# Nanobody substitutions at a helix and strand site on the Wallemia AP complex sigma subunit

A helical phenylalanine stood out at this site on the Wallemia AP complex subunit sigma, where it shared the surface with an aromatic C-terminal strand and a basic stretch near the N-terminus. Nothing was measured at the bench: all structures and outcomes came from a prediction model.

Target: MIESILIFNQQGKPRIIKNYDDKINKSELIKESYNLIKDRKDVCNFINQGQYTLVYRNYATLYFCLLINQQESLLASLDLIHVLVESLDKLFESVCELDLIFNFDKVHLLIDQFVQGGLVIETNVNQIVSSCEFSSSFVYIY

Starting nanobody: QVQLQESGGGLVQPGGSLRLSCAASGTLSDDSSYGWYRQAPGKERELVASILNDPPIKYAESVEGRFTISRDNVKNTLYLQMNSLKPEDTAMYYCRDQLEDSWGQGTQVTVSS

Predicted structure:
């Protein structure tokens, strides 16, 4: 099971928080995850946390993290991070931090096409992106 | 935890104007976007406008050119200036800290002749 999906920047500022277990404290999870990751430059993209494993990848200026339980595969979880990043890249045409901040609702909708209740329901990037239906049109002022 | 409280709603005639305020109990975050949402009776809550600290601003097409979102970091207040109001704008209006997922209690706007 996926327990949480986290995206934060290199200063530890959260950008996306998706928590599937109500018993997990969001603020403590973000702080602990950032402190575990921020100075690592190794080849190993996972950290054991007792009954949980933190699986992560750096992409541009962002950390993409999955908190998983013992039933979830580490290799499958690394592939799931790639699916998430690739889906966001397709949605935003090279995703950046501002896209996550400014389009919060779109990002959550996309994640919901990928994971529901901690269960992966789709892994095909094109199907994830095409299943996103946005009900309103917006005008952006930069 | 910062709390949000909306004010400035009321009854107004079509073509009129209202200014909504969203007072924060503390400092507005530089890292979060803030939004105005509305919910008409029998409809889902919808985003009206959102603002990051600098001028990336986003408006629903239905309100663009009529509504203006702004934030005052000295007063820690979010504003929505609503001009050329239409009966279709009748709704409960909410402010939201989008990162923290925290909402105000809402303020009613009614546009009726």
């Amino acid at each position: 099971m996926i327990e949480s999906i986290l995206i934060f920047n290199q200063q530890g500022k959260p950008r996306i928080i998706k928590n599937y277990d109500d018993k997990i404290n969001k603020s403590e999870l973000i702080k602990e995850s950032y402190n575990l990751i921020k100075d690592r430059k190794d080849v190993c993209n996972f950290i054991n946390q007792g009954q949980y494993t933190l699986v992560y990848r750096n992409y541009a200026t962002l950390y993409f993290c999955l908190l998983i339980n013992q039933q979830e595969s580490l290799l499958a979880s690394l592939d799931l991070i790639h699916v998430l990043v690739e889906s966001l890249d397709k949605l935003f045409e090279s995703v950046c931090e501002l896209d996550l901040i400014f389009n919060f609702d779109k990002v959550h909708l996309l994640i919901d096409q990928f994971v529901q209740g901690g269960l992966v329901i789709e892994t095909n990037v094109n199907q994830i992106v095409s299943s996103c239906e946005f009900s309103s049109s917006f005008v952006y002022i930069y | 935890q910062v709390q949000l409280q909306e004010s400035g709603g009321g009854l107004v005639q079509p073509g009129g104007s209202l200014r909504l305020s969203c007072a924060a109990s503390g400092t507005l975050s530089d890292d979060s976007s803030y939004g105005w949402y509305r919910q008409a009776p029998g409809k889902e809550r919808e985003l009206v406008a959102s603002i990051l600290n600098d001028p990336p601003i986003k408006y629903a097409e239905s309100v663009e050119g009529r509504f203006t979102i702004s934030r005052d970091n000295v007063k820690n207040t979010l504003y929505l200036q609503m001009n050329s109001l239409k009966p279709e704008d009748t709704a409960m209006y909410y402010c939201r800290d989008q990162l923290e997922d925290s909402w105000g209690q809402g303020t009613q706007v009614t546009v009726s002749s």

That phenylalanine was target F102, with numbering sequential along each chain rather than by an antibody scheme. The nanobody's CDR2 covered it and paired with the target's terminal strand, while CDR1 reached target K13 and R15, and CDR3 reached target F104 and D105. All substitutions were in the nanobody, and "the parent" means the best design at that point.

## I57P+K58Y

I57P+K58Y was predicted to weaken binding greatly. Binder I57 had made a backbone hydrogen bond with target I141, which proline, lacking an amide hydrogen, did not keep. Of the lysine's contacts with target F102, N103, F138 and Y140, tyrosine retained only F102, and the nanobody shifted. Either substitution could have been responsible.

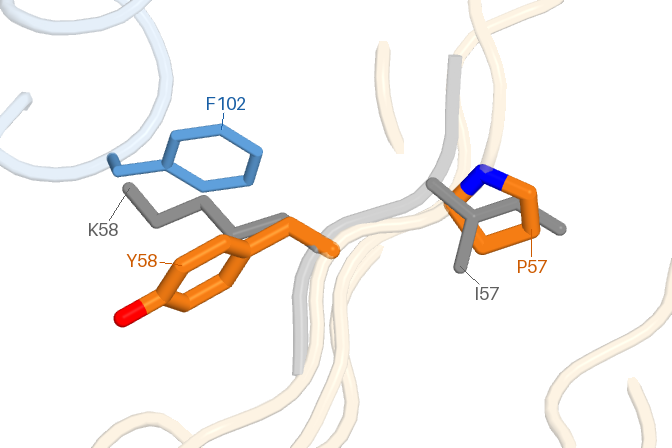
K58Y and I57P near target F102, with the old binder laid onto the new pose, old side chains gray, new ones orange and target residues blue. Here and below, any dashes link polar atoms that lie close in one sampled model; the text goes by what most predictions agree on, which may be fewer bonds.

## K58L+Q98E

The K58L+Q98E variant was a poorer predicted binder. Leucine kept the packing against target F102, F138 and Y140 but could not hydrogen-bond to N103. Binder E98 only grazed the target, and binder Y37 lost its hydrogen bond to target D105. An added negative charge near that aspartate may have been unfavorable.

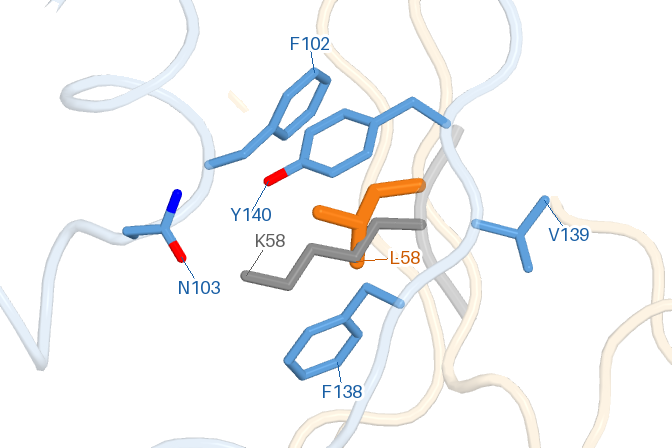
K58L among target F102, N103, F138, V139 and Y140.

## S33Y+Y59R

With S33Y+Y59R, the nanobody was expected to be a weaker binder. Position 33 traded a hydrogen bond to the backbone of target I101 for packing against that residue. Arginine at 59 preserved the backbone pairing with target V139 but lost the tyrosine's contact with I141, perhaps because a ring covers that nonpolar side chain better.

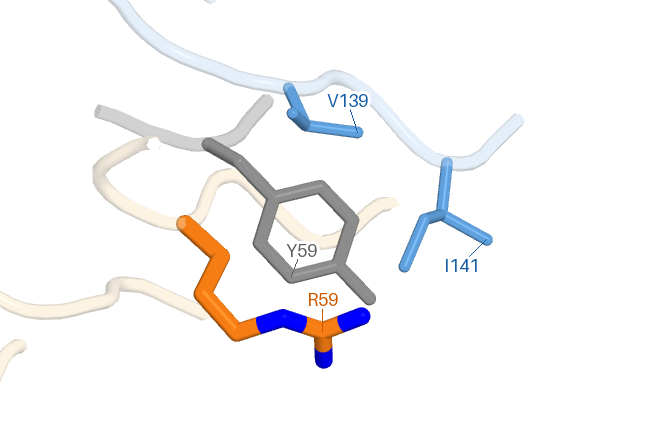
Y59R beside target V139 and I141.

## D31V+S50V

D31V+S50V was predicted to strengthen binding and became the parent. Position 31 gave up salt bridges to target K13 and R15, resting instead against K13 and P14 with a backbone hydrogen bond to R15. Binder S50 had hardly reached target F102, whereas valine packed against the ring. The pose moved, and the added nonpolar contact plausibly outweighed the lost charge pairs.

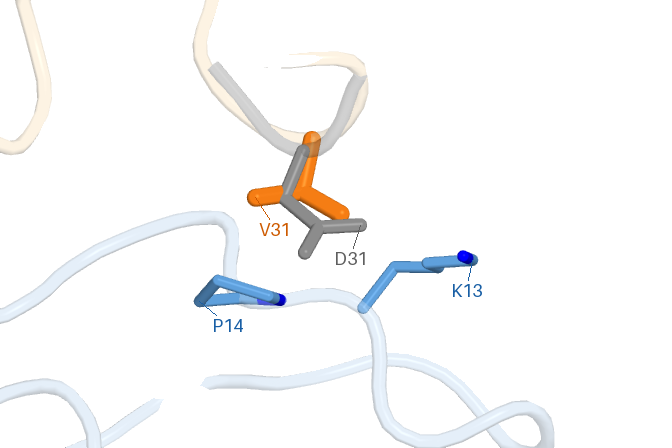
D31V near target K13 and P14, with the old binder overlaid on the new pose.

## R96Y+L99M

A much poorer predicted binder came from R96Y+L99M. Tyrosine still lay against target F104 but could not replace the arginine's salt bridge to D105. Methionine touched only target P14, where leucine had also reached R15 and I17. CDR3 thus lost both a charge pair and packing, and the pose changed.

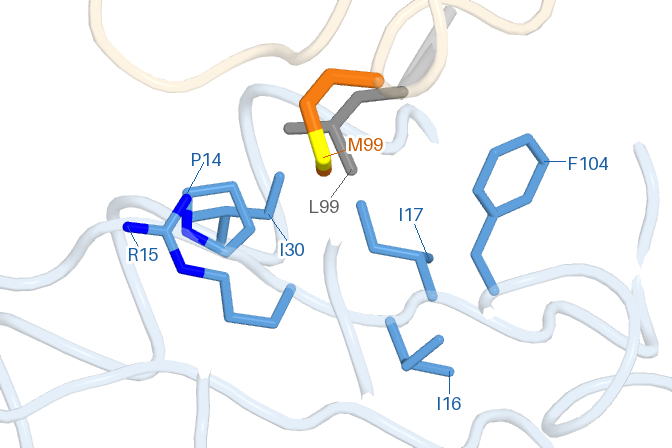
L99M with target P14, R15, I16, I17, I30 and F104.

## V31F+E100F

The V31F+E100F variant was expected to be a stronger binder, and both substitutions were carried forward. Binder F31 kept the valine's partners, while F100 packed against target K26, which the glutamate had only brushed. The lysine's methylene chain may have offered the ring a useful surface. Binder D30 also gained a salt bridge to target K13, and binder L99 reached target I16.

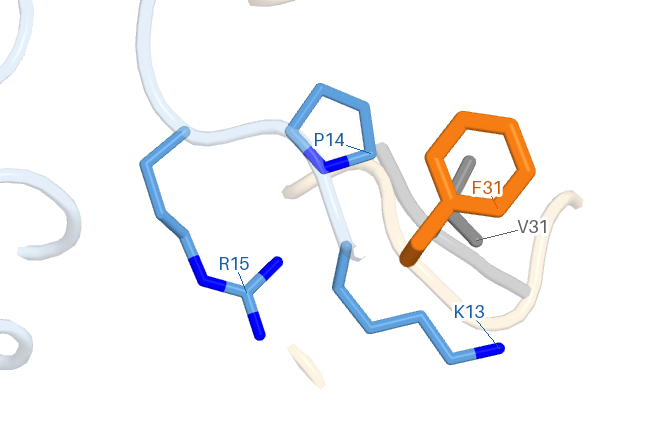
V31F against target K13, P14 and R15.

## P55F+K58L

P55F+K58L was predicted to weaken binding sharply. Binder P55 had no steady partner, while phenylalanine reached target L98 and I101. Leucine at 58 added target F138 and Y140 to the existing F102 contact. However, the nanobody shifted, separating binder V50 from target F102 and binder P56 from target L98. Accommodating the new ring may have cost more than it supplied.

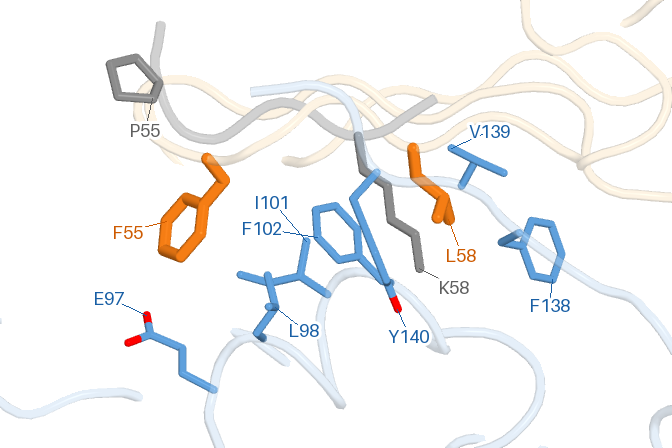
K58L and P55F with target E97, L98, I101, F102, F138, V139 and Y140.

## F31V+S33P

Predicted binding was essentially unchanged by F31V+S33P, so the parent stayed. Valine still lay against target K13 and P14 but lacked the backbone hydrogen bond to R15. Proline packed against target I101, which the parent's serine scarcely met. A loss and a gain may have cancelled.

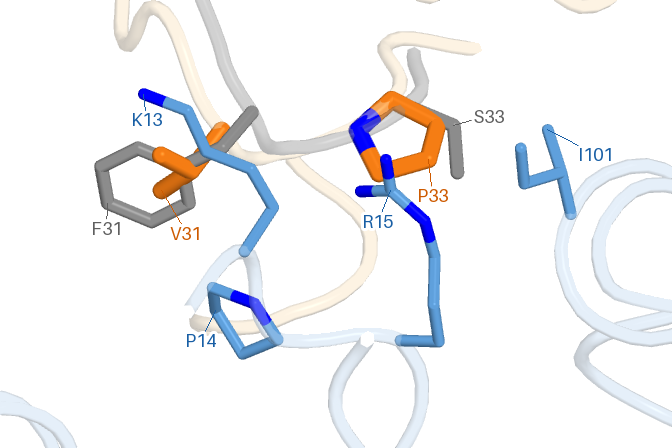
F31V and S33P beside target K13, P14, R15 and I101.

## F31I+R96T

The nanobody carrying F31I+R96T was expected to be a far weaker binder. Isoleucine retained only target P14 from the phenylalanine's three partners. Threonine, short and uncharged, held neither target F104 nor D105, and binder Y37 lost its bond to D105 too. Leaving that aspartate without either partner probably contributed.

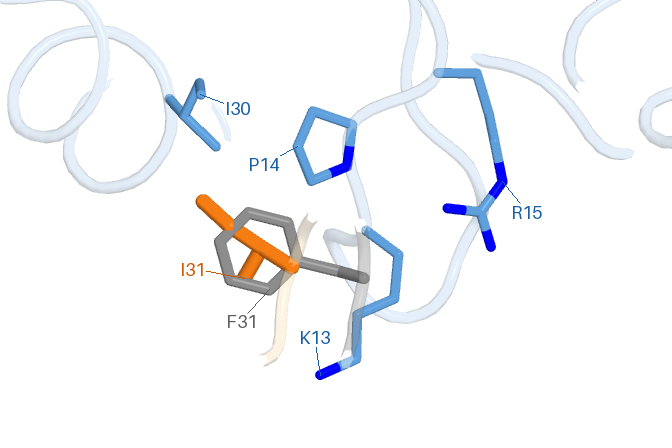
F31I near target K13, P14, R15 and I30.

## I57G+R96L

I57G+R96L gave a much poorer predicted binder. The model could not place it reliably, so its contacts were unknown. Leucine could not have reproduced the arginine's salt bridge to target D105. Binder I57 had only skimmed target F102 in the parent, but glycine may have loosened the CDR2 strand.

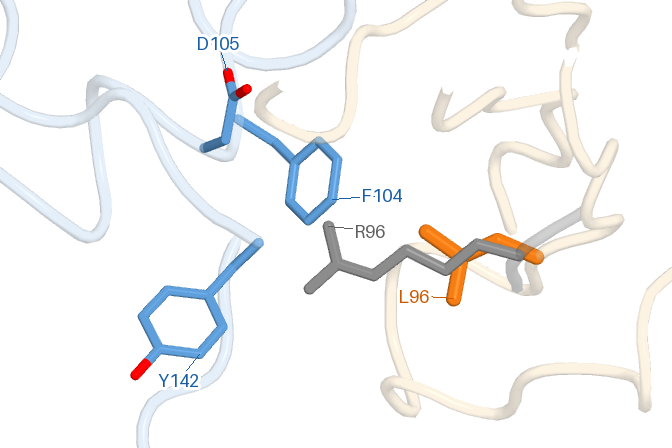
R96L with target F104, D105 and Y142.

## F31D+Q98R

F31D+Q98R left predicted binding about level and was not kept. Aspartate formed a salt bridge with target K13 as binder D30 lost its own, and the backbone bond to target R15 disappeared. Binder R98 added a hydrogen bond to the backbone of target I101, while binder R96 came off target F104. These exchanges may have balanced out.

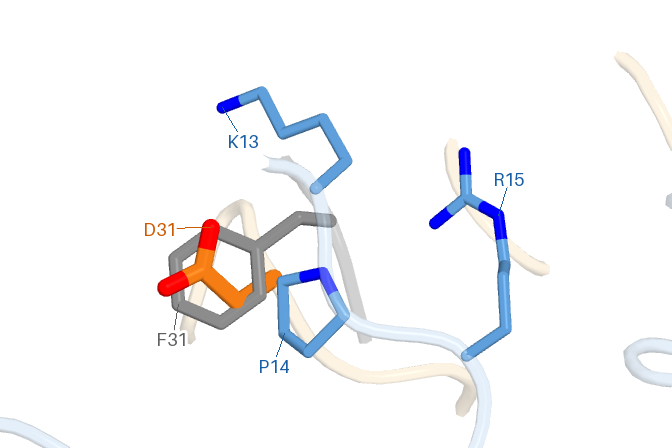
F31D beside target K13, P14 and R15.

## L52I+R96T

Binding was predicted to weaken with L52I+R96T. Isoleucine kept target I101 and added F102, but threonine again lost the arginine's hold on target F104 and D105. The shifted pose restored backbone pairing between binder I57 and target I141, apparently without making up the difference.

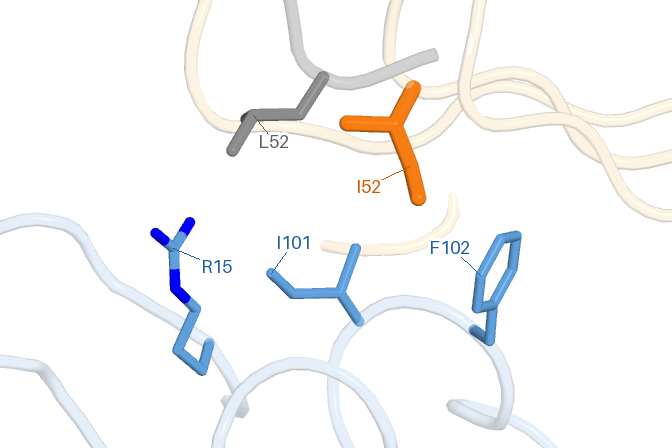
L52I with target R15, I101 and F102.

## F31I+L99K

The F31I+L99K variant was expected to be a much weaker binder, and it had no dependable pose. In the parent, binder F31 had covered target K13 and P14, and binder L99 had nestled against target P14, I16 and I17. Lysine would bring charge into that nonpolar patch beside basic residues, a plausible penalty, although F31I may have shared the blame.

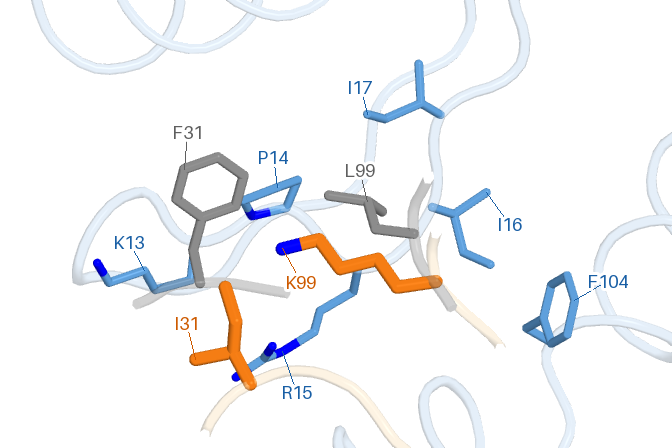
L99K and F31I with target K13, P14, R15, I16, I17 and F104.

## S33P+K58L

S33P+K58L produced a better predicted binder, which became the parent. Proline turned a marginal contact with target I101 into packing, and leucine spanned target F102, F138 and Y140, where lysine had met only F102. In the adjusted pose, binder L47, P55 and P56 gained target F138, Y142 and Y140, respectively. Both substitutions had appeared earlier without a net gain, suggesting that their companions or the background mattered.

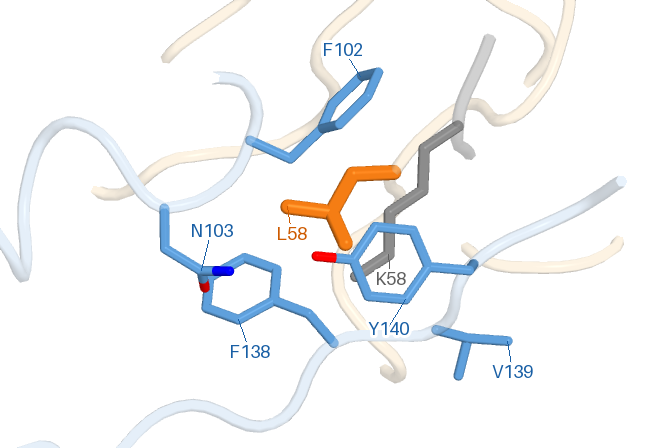
K58L against target F102, N103, F138, V139 and Y140.

## F31V+P55F

F31V+P55F was predicted to weaken binding. Valine kept target P14 but lost K13 and R15. Position 55 left target Y142 for L98 and I101, while binder P56 and P33 lost their respective contacts with those same residues. The phenylalanine seemed to compete for surface already covered.

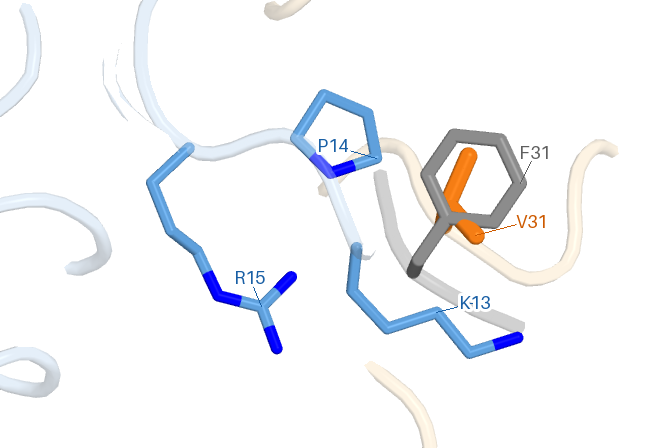
F31V near target K13, P14 and R15.

## N53E+P55F

With N53E+P55F, the result was a poorer predicted binder. Neither residue at binder position 53 touched the target steadily. Position 55 again exchanged target Y142 for L98 and I101, while binder P33 lost target I101 and binder V50 lost target F102. The repetition pointed toward P55F, though it was never tested alone.

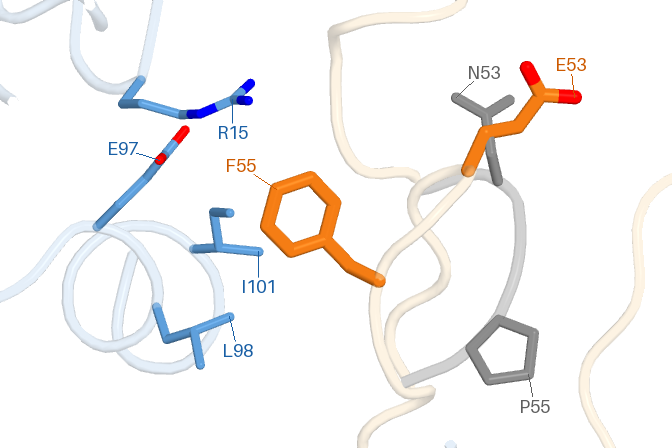
P55F and N53E with target R15, E97, L98 and I101, the old binder superimposed on the new pose.

## D31F+S33P+S50V+K58L+E100F

The best design overall carried D31F+S33P+S50V+K58L+E100F and was expected to be a far stronger binder than the starting nanobody.

Final nanobody: QVQLQESGGGLVQPGGSLRLSCAASGTLSDFSPYGWYRQAPGKERELVAVILNDPPILYAESVEGRFTISRDNVKNTLYLQMNSLKPEDTAMYYCRDQLFDSWGQGTQVTVSS

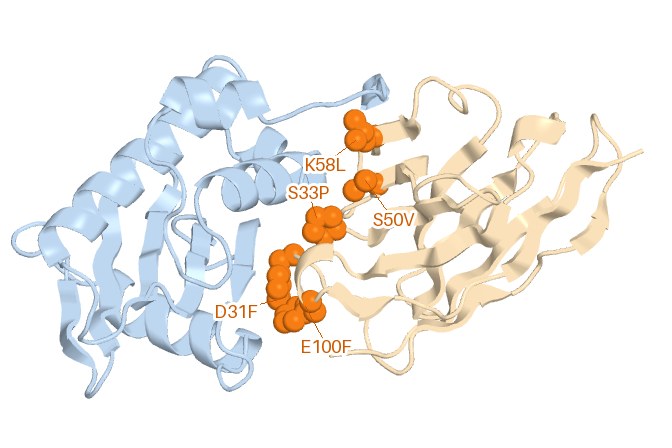
The whole final complex, with the target pale blue, the binder pale orange and side chains that differ from the start as orange spheres.

## What this target wanted

The predictions favored compact nonpolar side chains around target I101, F102 and the terminal aromatics, supplied by binder P33, V50, L52, P56 and L58. Alongside them, the backbones of binder I57, Y59 and E61 paired with target I141, V139 and S137. In CDR3, they favored arginine at 96 for target D105, leucine at 99 for target P14 through I17, and phenylalanine at 100 against target K26. Binder position 31 was less settled: phenylalanine covered target K13 and P14, but valine or aspartate could match it given suitable companion substitutions.

Because substitutions came in pairs, individual preferences remained inferences. The predictions argued most consistently against replacing binder R96 or L99 and against phenylalanine at 55 or a strand-disrupting proline or glycine at 57.